# Side-chain recognition between a minibinder and a DUF6930 protein

The starting design was an 88-residue minibinder that set three strands, a helix and its trailing loop against the target, a DUF6930 domain-containing protein from Thermoanaerobacterium. All structures and outcomes here were computed, with prediction taking the place of an assay.

Target: MLIERINRQEANKSKIEIDIAYLTGAIRDKKYDVPVMERLCILAENPSGLIIDQDFIFPDDDEMEIIFSMTIDYILNYGKPDTIIVRDDYVLNLLNDLCKRTGIKLKIRGKLKAIDYFVESFLRYRF

Starting design: MDEQELLKILQEQLKDDEILDLLIGQQPQGVPIAAVRLRPKGADKFQKARFIFDEKEKKWKAYSVSSPEFKEYYKQMKGEKIDYDKLN

Predicted complex (target, then binder):
């Protein structure tokens, strides 16, 4: 059902980047004596460099659900990308079955131009 | 607009919420975006919220990838290529 819905989407020529960024500086959770590390799931489009979606990953979150939901939401709203570009084997292995069943190319790059630029620009404020 | 002004506007718009964490990101093109973890007044749990800056109104607006305003913004910006080598 979902794969069939995705395969009915119009193909677009975009290449998207999907990554989990490790945020510098942990937040202090009142429940614990140690800082809690946050991560950010990010989806960006090339060649425009636009950040399409972003979502915090807290230790309690289902990160696989976050990654899949973000990817699927993009496809259902904007069409099937030509290529998904990821940084490492972790995200690649998560998306491999989806990409095989939908015909989306899946590639690893050590540099994710749009995401790296965006992450380097962050202003982070903790309260 | 500089980052401190962007922050002040967002903090004023969210003054009734308890903010745990707030990120403001800039893009080589496009407008600033923000990710916030907050607890609205009267709510039990922290929530995640996403904002995009409206340069005409000089304020932050909540968005999602499905919103008509974000789809129009993305459509307008998608055709421009960024030369990242020049940005470094």
């Amino acid at each position: 059902m979902l794969i069939e819905r995705i395969n009915r989407q119009e193909a677009n020529k975009s290449k998207i980047e999907i990554d989990i960024a490790y945020l510098t500086g942990a937040i202090r959770d009142k429940k614990y004596d140690v800082p809690v590390m946050e991560r950010l799931c990010i989806l960006a489009e090339n060649p425009s460099g636009l950040i399409i979606d972003q979502d915090f990953i807290f230790p309690d979150d289902d990160e696989m659900e976050i990654i899949f939901s973000m990817t699927i939401d993009y496809i259902l709203n904007y069409g099937k990308p030509d290529t998904i570009i990821v940084r490492d084997d972790y995200v690649l292995n998560l998306l491999n079955d989806l990409c095989k069943r939908t015909g989306i190319k899946l590639k690893i790059r050590g540099k994710l131009k749009a995401i790296d630029y965006f992450v380097e620009s962050f202003l982070r404020y903790r309260f | 607009m500089d980052e401190q002004e962007l922050l002040k506007i967002l903090q004023e718009q969210l003054k009734d919420d308890e903010i745990l964490d707030l990120l403001i990101g800039q893009q080589p093109q496009g407008v600033p975006i923000a990710a916030v973890r907050l607890r609205p007044k009267g709510a039990d749990k922290f929530q995640k919220a996403r904002f995009i800056f409206d340069e005409k109104e000089k304020k932050w607006k909540a968005y999602s990838v499905s919103s008509p305003e974000f789809k129009e913004y993305y459509k307008q910006m998608k055709g421009e290529k960024i030369d990242y080598d020049k940005l470094n």

The binder's first strand paired with the target's C-terminal segment, Leu20, Leu22 and Ile24 making backbone hydrogen bonds to target Phe127, Tyr125 and Leu123. Binder Leu23 and Ile33 covered hydrophobic surface, while Lys48 and Arg50 met target aspartates. The second helix lay over target Leu50, Ile52 and Tyr78, and the trailing loop reached target Pro47 and Tyr117.

## E80K

Predicted affinity for the E80K design went up, and it became the running best, its lysine carried forward. Both glutamate and lysine only grazed target Pro47 and Ser48 from the trailing loop, so direct contacts did not explain the gain. Elsewhere, binder Tyr74 acquired a hydrogen bond to the target's own Tyr74.

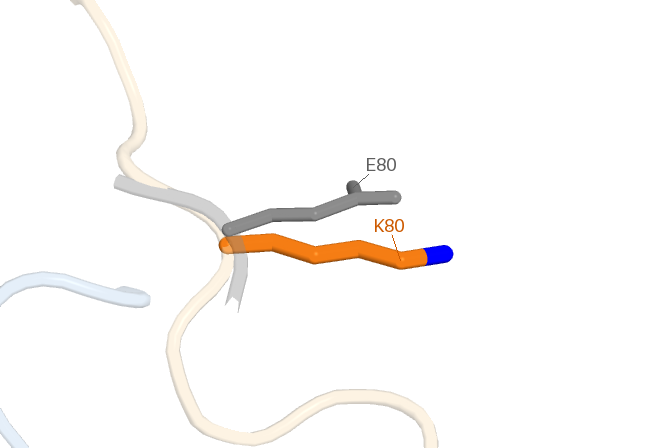
E80K, with the old side chain gray and the new orange; target residues, blue in close-ups, are too distant to appear. Only one of the repeated predictions is pictured each time, with dashes for its possible hydrogen bonds; the description keeps to bonds found in a majority of the models.

## Q27R

The modelled outcome of Q27R was a large loss of binding. The first-strand glutamine had touched target Ile51 and hydrogen-bonded to its backbone. Arginine instead formed salt bridges with target Asp53 and Asp73 in a different pose, which apparently could not replace the original fit.

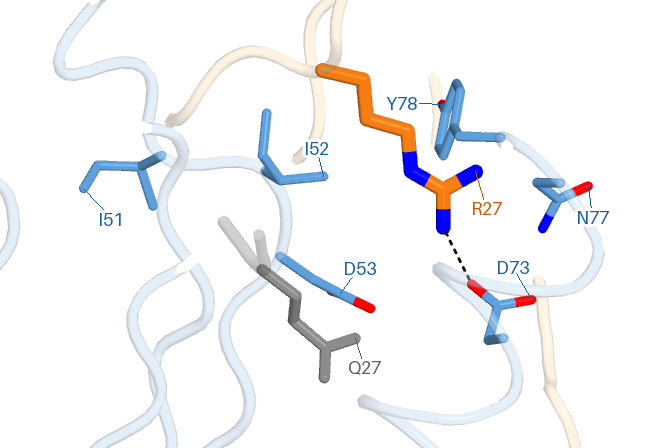
Q27R near target Ile51, Asp53 and Asp73, with the old binder overlaid on the new pose.

## L22T

The L22T design was predicted to bind far less tightly than the running best. Leucine had paired with the backbone of target Tyr125 and rested against Tyr125 and Phe127. Threonine kept no steady contact and the pose changed, suggesting that the strand pairing needed hydrophobic support.

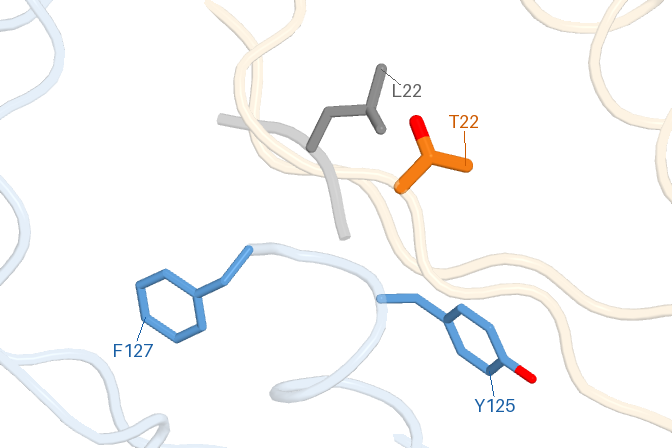
L22T beside target Tyr125 and Phe127.

## K71V and M77W

In the prediction, K71V with M77W left the binder holding far less tightly. On the second helix, valine lost the lysine's contacts with target Asn77 and Tyr78. Methionine had touched target Leu50, whereas the bulkier tryptophan met Met64, Phe68 and Leu94 in a shifted pose. Either edit could have been responsible.

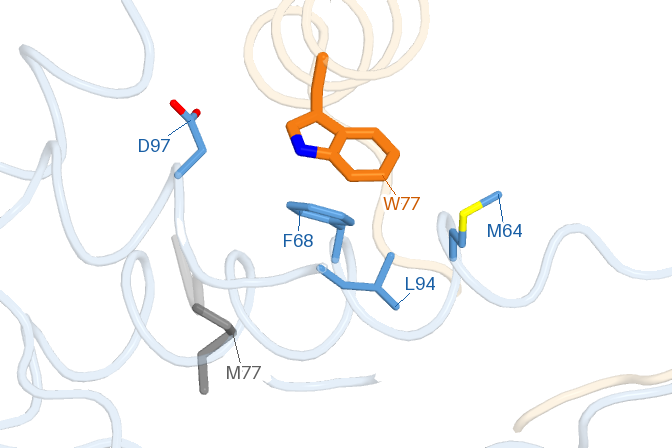
M77W near target Met64, Phe68 and Leu94, with the old binder overlaid on the new pose.

## I24L and R37M

Computed binding deteriorated sharply after I24L and R37M. Binder position 24 exchanged its backbone bond to target Leu123 for contact with Tyr125. On the second strand, methionine lay against target Glu38, Phe56 and Phe58 but, being neutral, could not keep arginine's salt bridge to Glu38. Added packing seemingly did not repay the lost polar bonds.

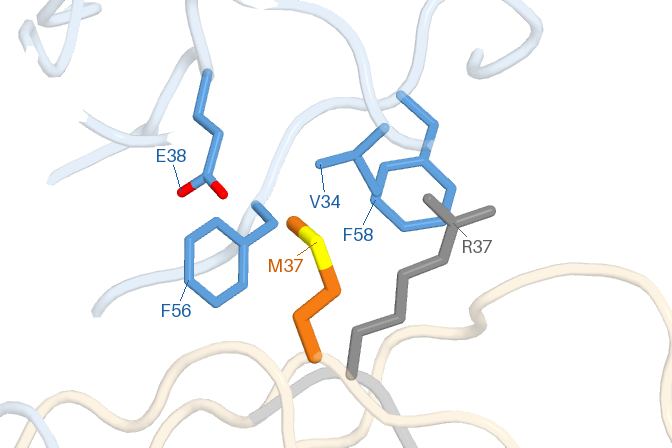
R37M beside target Glu38, Phe56 and Phe58.

## L23F and G25N

With L23F and G25N, the binder was expected to bind far less tightly. Binder Leu23 had nestled among target Leu40, Phe56, Phe122 and Arg124; phenylalanine retained only the aromatic partners. Asparagine reached target Gln54 and Phe118 from a position where glycine had made little contact. The pose changed, perhaps because the strand had become too bulky.

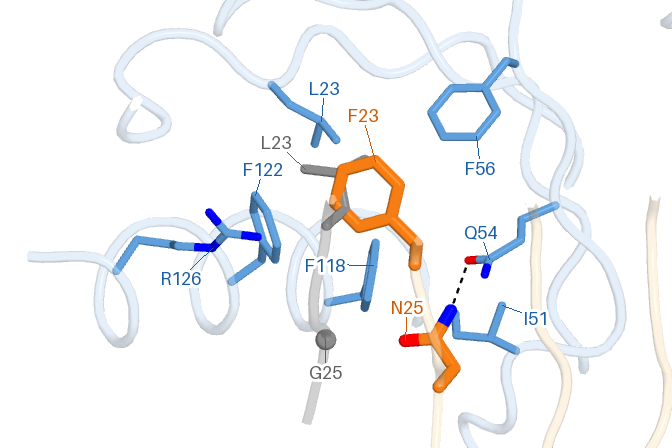
L23F and G25N among target Gln54, Phe56, Phe118 and Phe122.

## E3K and V65E

Predicted affinity went down with E3K and V65E. In the first helix, lysine gave up a salt bridge to target Arg28 and bonded to the backbone of Ser121. Binder Val65 had leaned on target Ile52 and Asp53; glutamate brought negative charge near Asp53 and Asp73. Repulsion was plausible, though neither edit was tested alone.

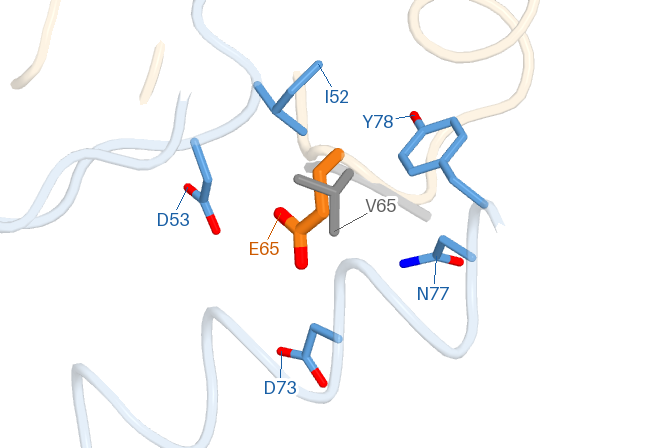
V65E near target Ile52, Asp53 and Asp73.

## L7W and I24F

The computed result of L7W with I24F was a large loss of engagement. Tryptophan lost the first-helix leucine's contact with target Tyr125, and position 24 traded its backbone bond with target Leu123 for one with Gln54. The larger rings may have contributed to the accompanying shift in pose.

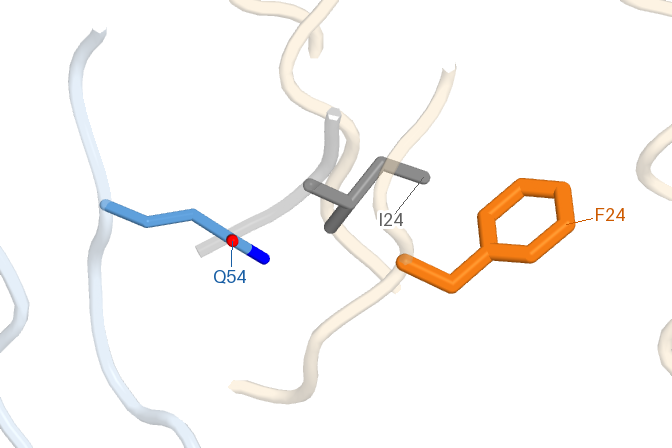
I24F near target Gln54, with the old binder overlaid on the new pose.

## I24L and F70L

The design with I24L and F70L was predicted to bind about as tightly as the running best, and was not kept. Binder Leu24 touched target Tyr125, this time preserving the bond to Leu123. Binder Leu70 maintained phenylalanine's contact with target Ile52 and also met Tyr78. Leucine thus seemed acceptable at both positions in this combination.

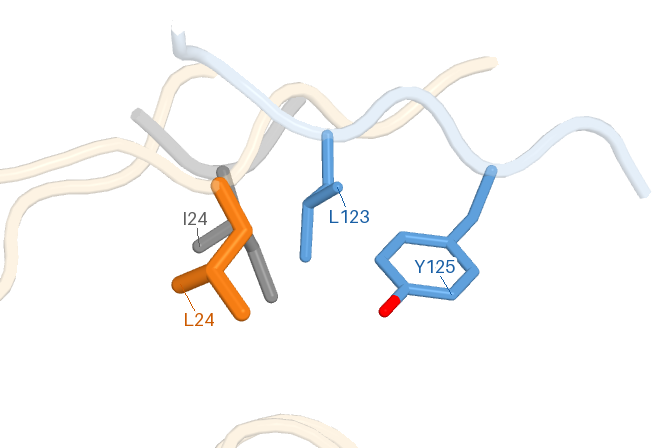
I24L beside target Leu123 and Tyr125.

## Q27L

Q27L left the modelled binder holding far less tightly. Leucine settled against target Leu50 and Ile51 but had no amide to bond with the Ile51 backbone. Arginine had also lost that bond, pointing to it as glutamine's important contribution.

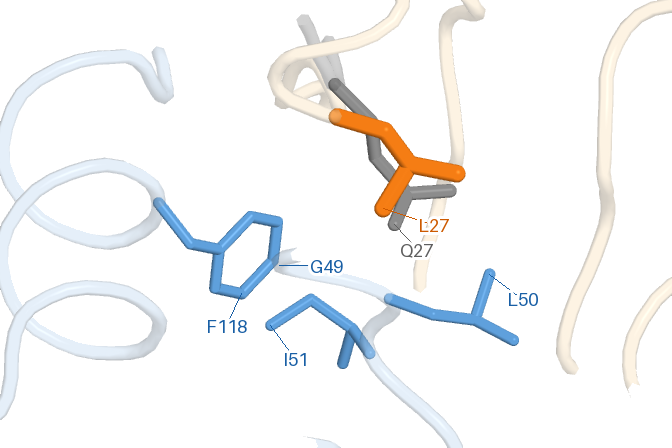
Q27L beside target Leu50 and Ile51.

## I19V

Predicted binding remained comparable after I19V, which was not carried forward. The shorter valine still reached target Phe127, probably preserving what isoleucine had supplied. Neighbouring binder Leu20 lost its backbone bond to that residue at no evident cost.

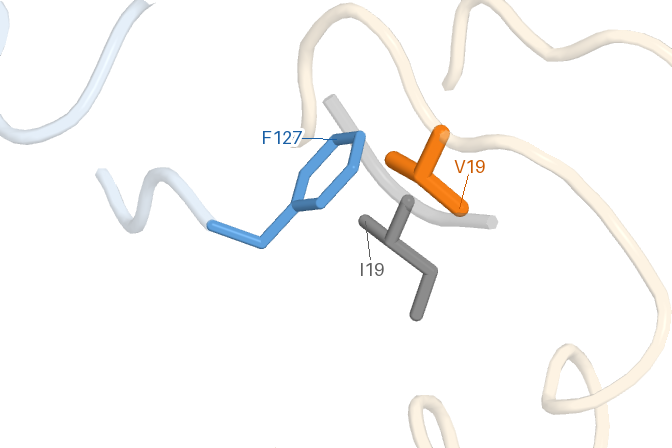
I19V beside target Phe127.

## Q27K and R37G

With Q27K and R37G, much weaker binding was expected. In a changed pose, lysine bonded to the backbone of target Ile52 instead of Ile51 and paired with Asp53. Glycine removed arginine's salt bridge to target Glu38 and scarcely reached Phe58. The cost could not be divided between the edits.

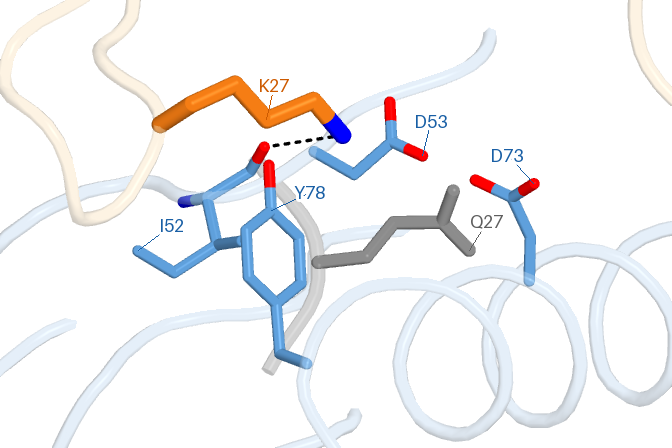
Q27K near target Ile52, Asp53 and Tyr78, with the old binder overlaid on the new pose.

## M77L and Y84I

Predicted affinity fell steeply with M77L and Y84I. Methionine had covered target Leu50, and tyrosine had spanned Lys113, Ala114 and Tyr117 on a target helix. Neither branched replacement held a lasting contact, possibly for lack of reach. Binder Ile82 also lost its backbone bond to target Pro47.

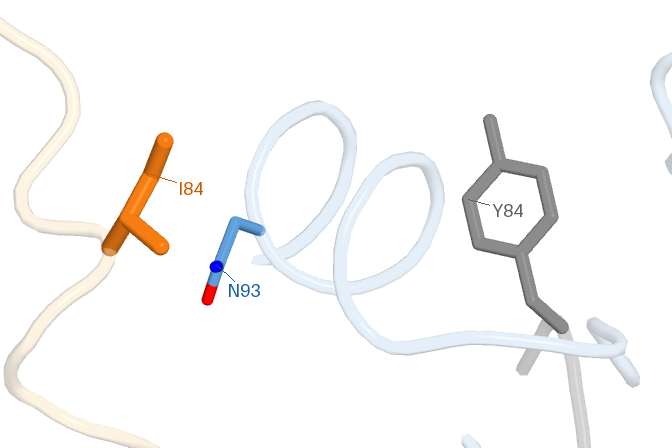
Y84I near target Asn93, with the old binder overlaid on the new pose.

## L20M and I33V

The modelled outcome of L20M with I33V was a large loss of binding. Methionine kept the backbone bond to target Phe127 and added contact with Phe58. On the second strand, valine retained target Phe118 but no longer reached Ile51. These modest changes did not readily explain so large a drop.

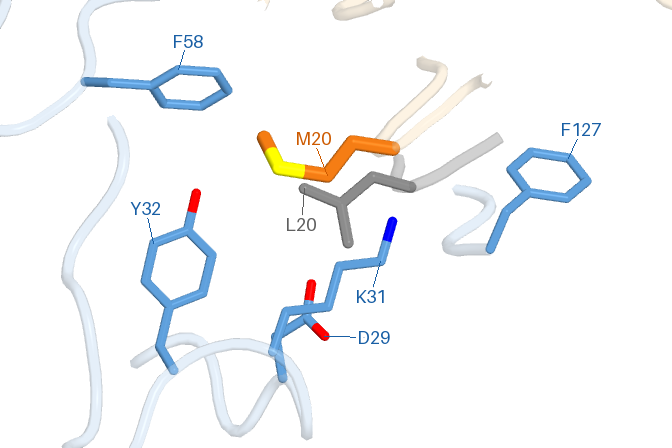
L20M near target Phe58 and Phe127.

## Q27L and L87W

The design with Q27L and L87W was predicted to bind far less tightly than the running best. Binder Leu27 again lacked the bond to target Ile51, while tryptophan met target Tyr117 just as leucine had. Q27L had been damaging alone, and the larger ring did not rescue it.

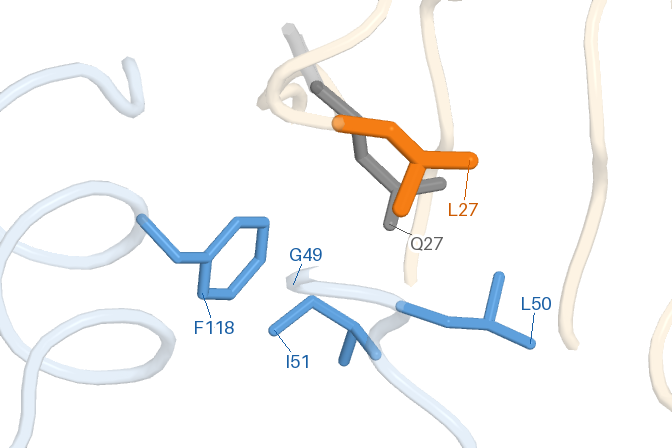
Q27L near target Gly49, Leu50, Ile51 and Phe118.

## E3N and D21A

E3N with D21A left predicted binding about as tight, and the running best stood. Asparagine lost the salt bridge to target Arg28. Binder Asp21 had paired with target Arg124 and Arg126 but sat near the like-charged Glu38; alanine touched Phe56 and Phe58 instead. Reduced repulsion and new packing may have offset the lost bridges.

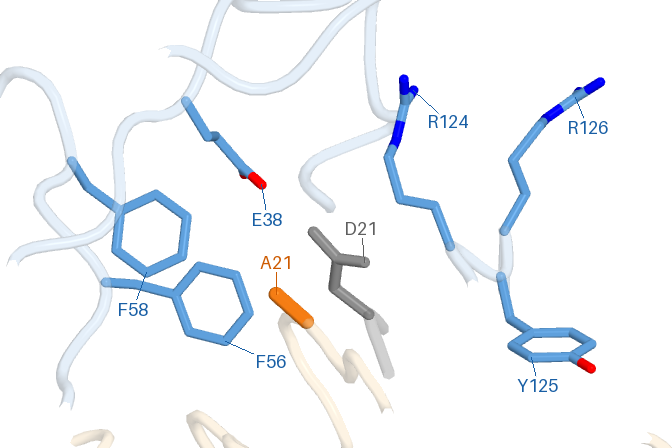
D21A among target Glu38, Phe56, Phe58, Arg124 and Arg126.

## Q27L and R50Y

Computed binding deteriorated greatly after Q27L and R50Y. Leucine merely brushed target Leu50 and Ile51, without glutamine's hydrogen bond. On the third strand, tyrosine touched target Gln54 in place of arginine's salt bridge to Asp53. Since Q27L was costly by itself, the effect of R50Y remained unknown.

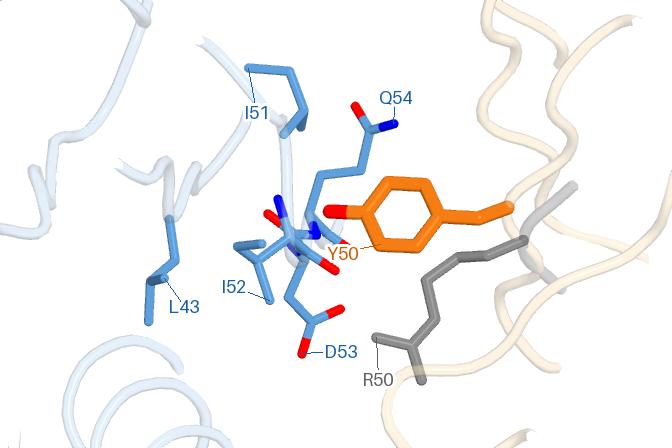
R50Y near target Asp53 and Gln54, with the old binder overlaid on the new pose.

## L22D

With L22D, the binder was expected to bind far less tightly. No reliable arrangement of the complex emerged, so new contacts could not be assigned. As with threonine, a small polar side chain probably could not replace leucine against target Tyr125 and Phe127.

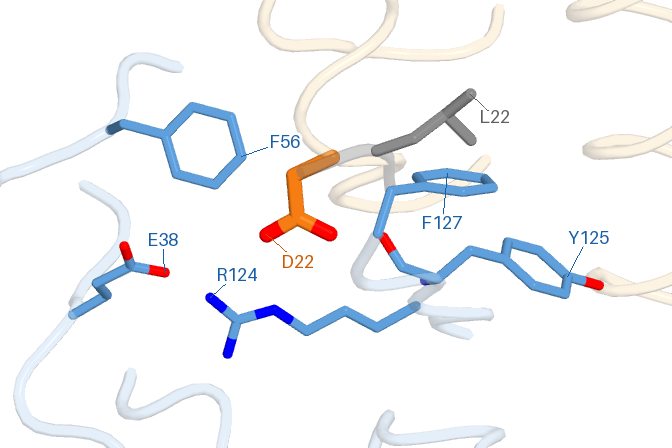
L22D near target Tyr125 and Phe127, with the variant overlaid on the earlier design's pose.

## D21A and P28I

Predicted affinity went up with D21A and P28I, and both entered the running best. Alanine again exchanged mixed charge interactions for contact with target Phe56 and Phe58. Binder Pro28 had touched target Tyr117, whereas isoleucine lay against Gly49 and Leu50. Binder Arg37 gained bonds to target Asp55 and the Phe56 backbone, although binder Leu20 and Leu22 lost their backbone pairing. D21A had brought no gain alongside E3N, but P28I was never tried alone, so the credit belonged to the pair.

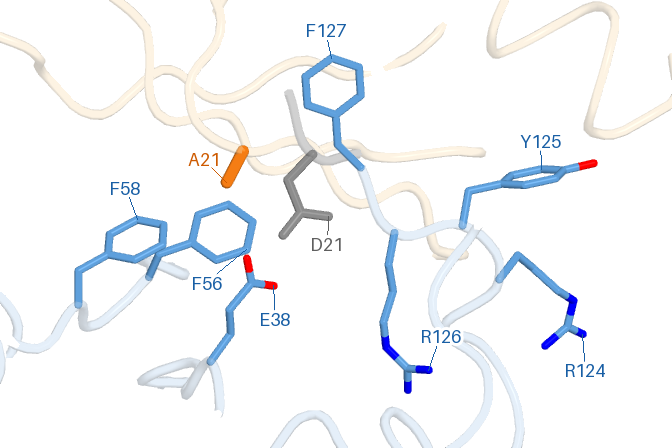
D21A near target Glu38, Phe56, Phe58 and Arg124.

## E80K, D21A and P28I together

The best design overall carried E80K, D21A and P28I. It was predicted to bind far better than the start, with a confidently modelled interface.

Final design: MDEQELLKILQEQLKDDEILALLIGQQIQGVPIAAVRLRPKGADKFQKARFIFDEKEKKWKAYSVSSPEFKEYYKQMKGKKIDYDKLN

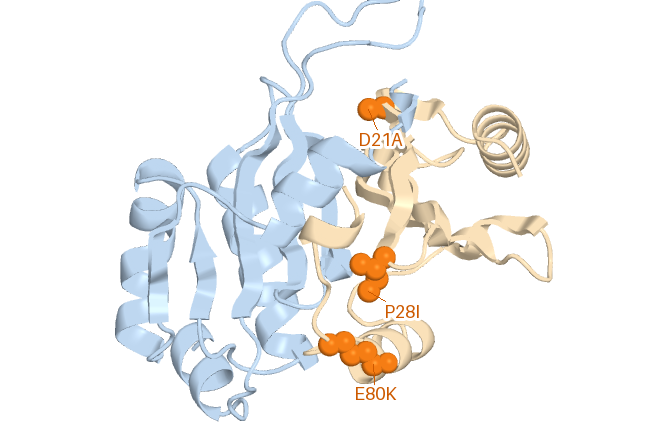
The final complex, with the target pale blue, the binder pale orange and the E80K, D21A and P28I side chains as orange spheres.

## What this target wants from a binder

The predictions favored glutamine at binder position 27, bonded to the target's Ile51 backbone, and hydrophobic leucine at 22, beside its aromatic C-terminal residues. Single edits supported both choices, as well as lysine over glutamate at 80.

Paired edits and contacts gave less direct support for aliphatic residues at binder positions 21, 23, 28 and 33, facing target Leu50, Ile51, Phe56 and Phe118. They also favored basic residues at binder positions 37, 48 and 50, opposite target Asp53, Asp55 and Asp61, and keeping binder Lys71, Met77 and Tyr84.

The models disfavored small polar residues at binder position 22 and charged or purely hydrophobic replacements at 27. With less certainty, they also argued against an acid at 65 and added bulk at 23 to 25. New contacts were no guarantee of improvement: every design that moved to another pose was predicted to bind much more weakly.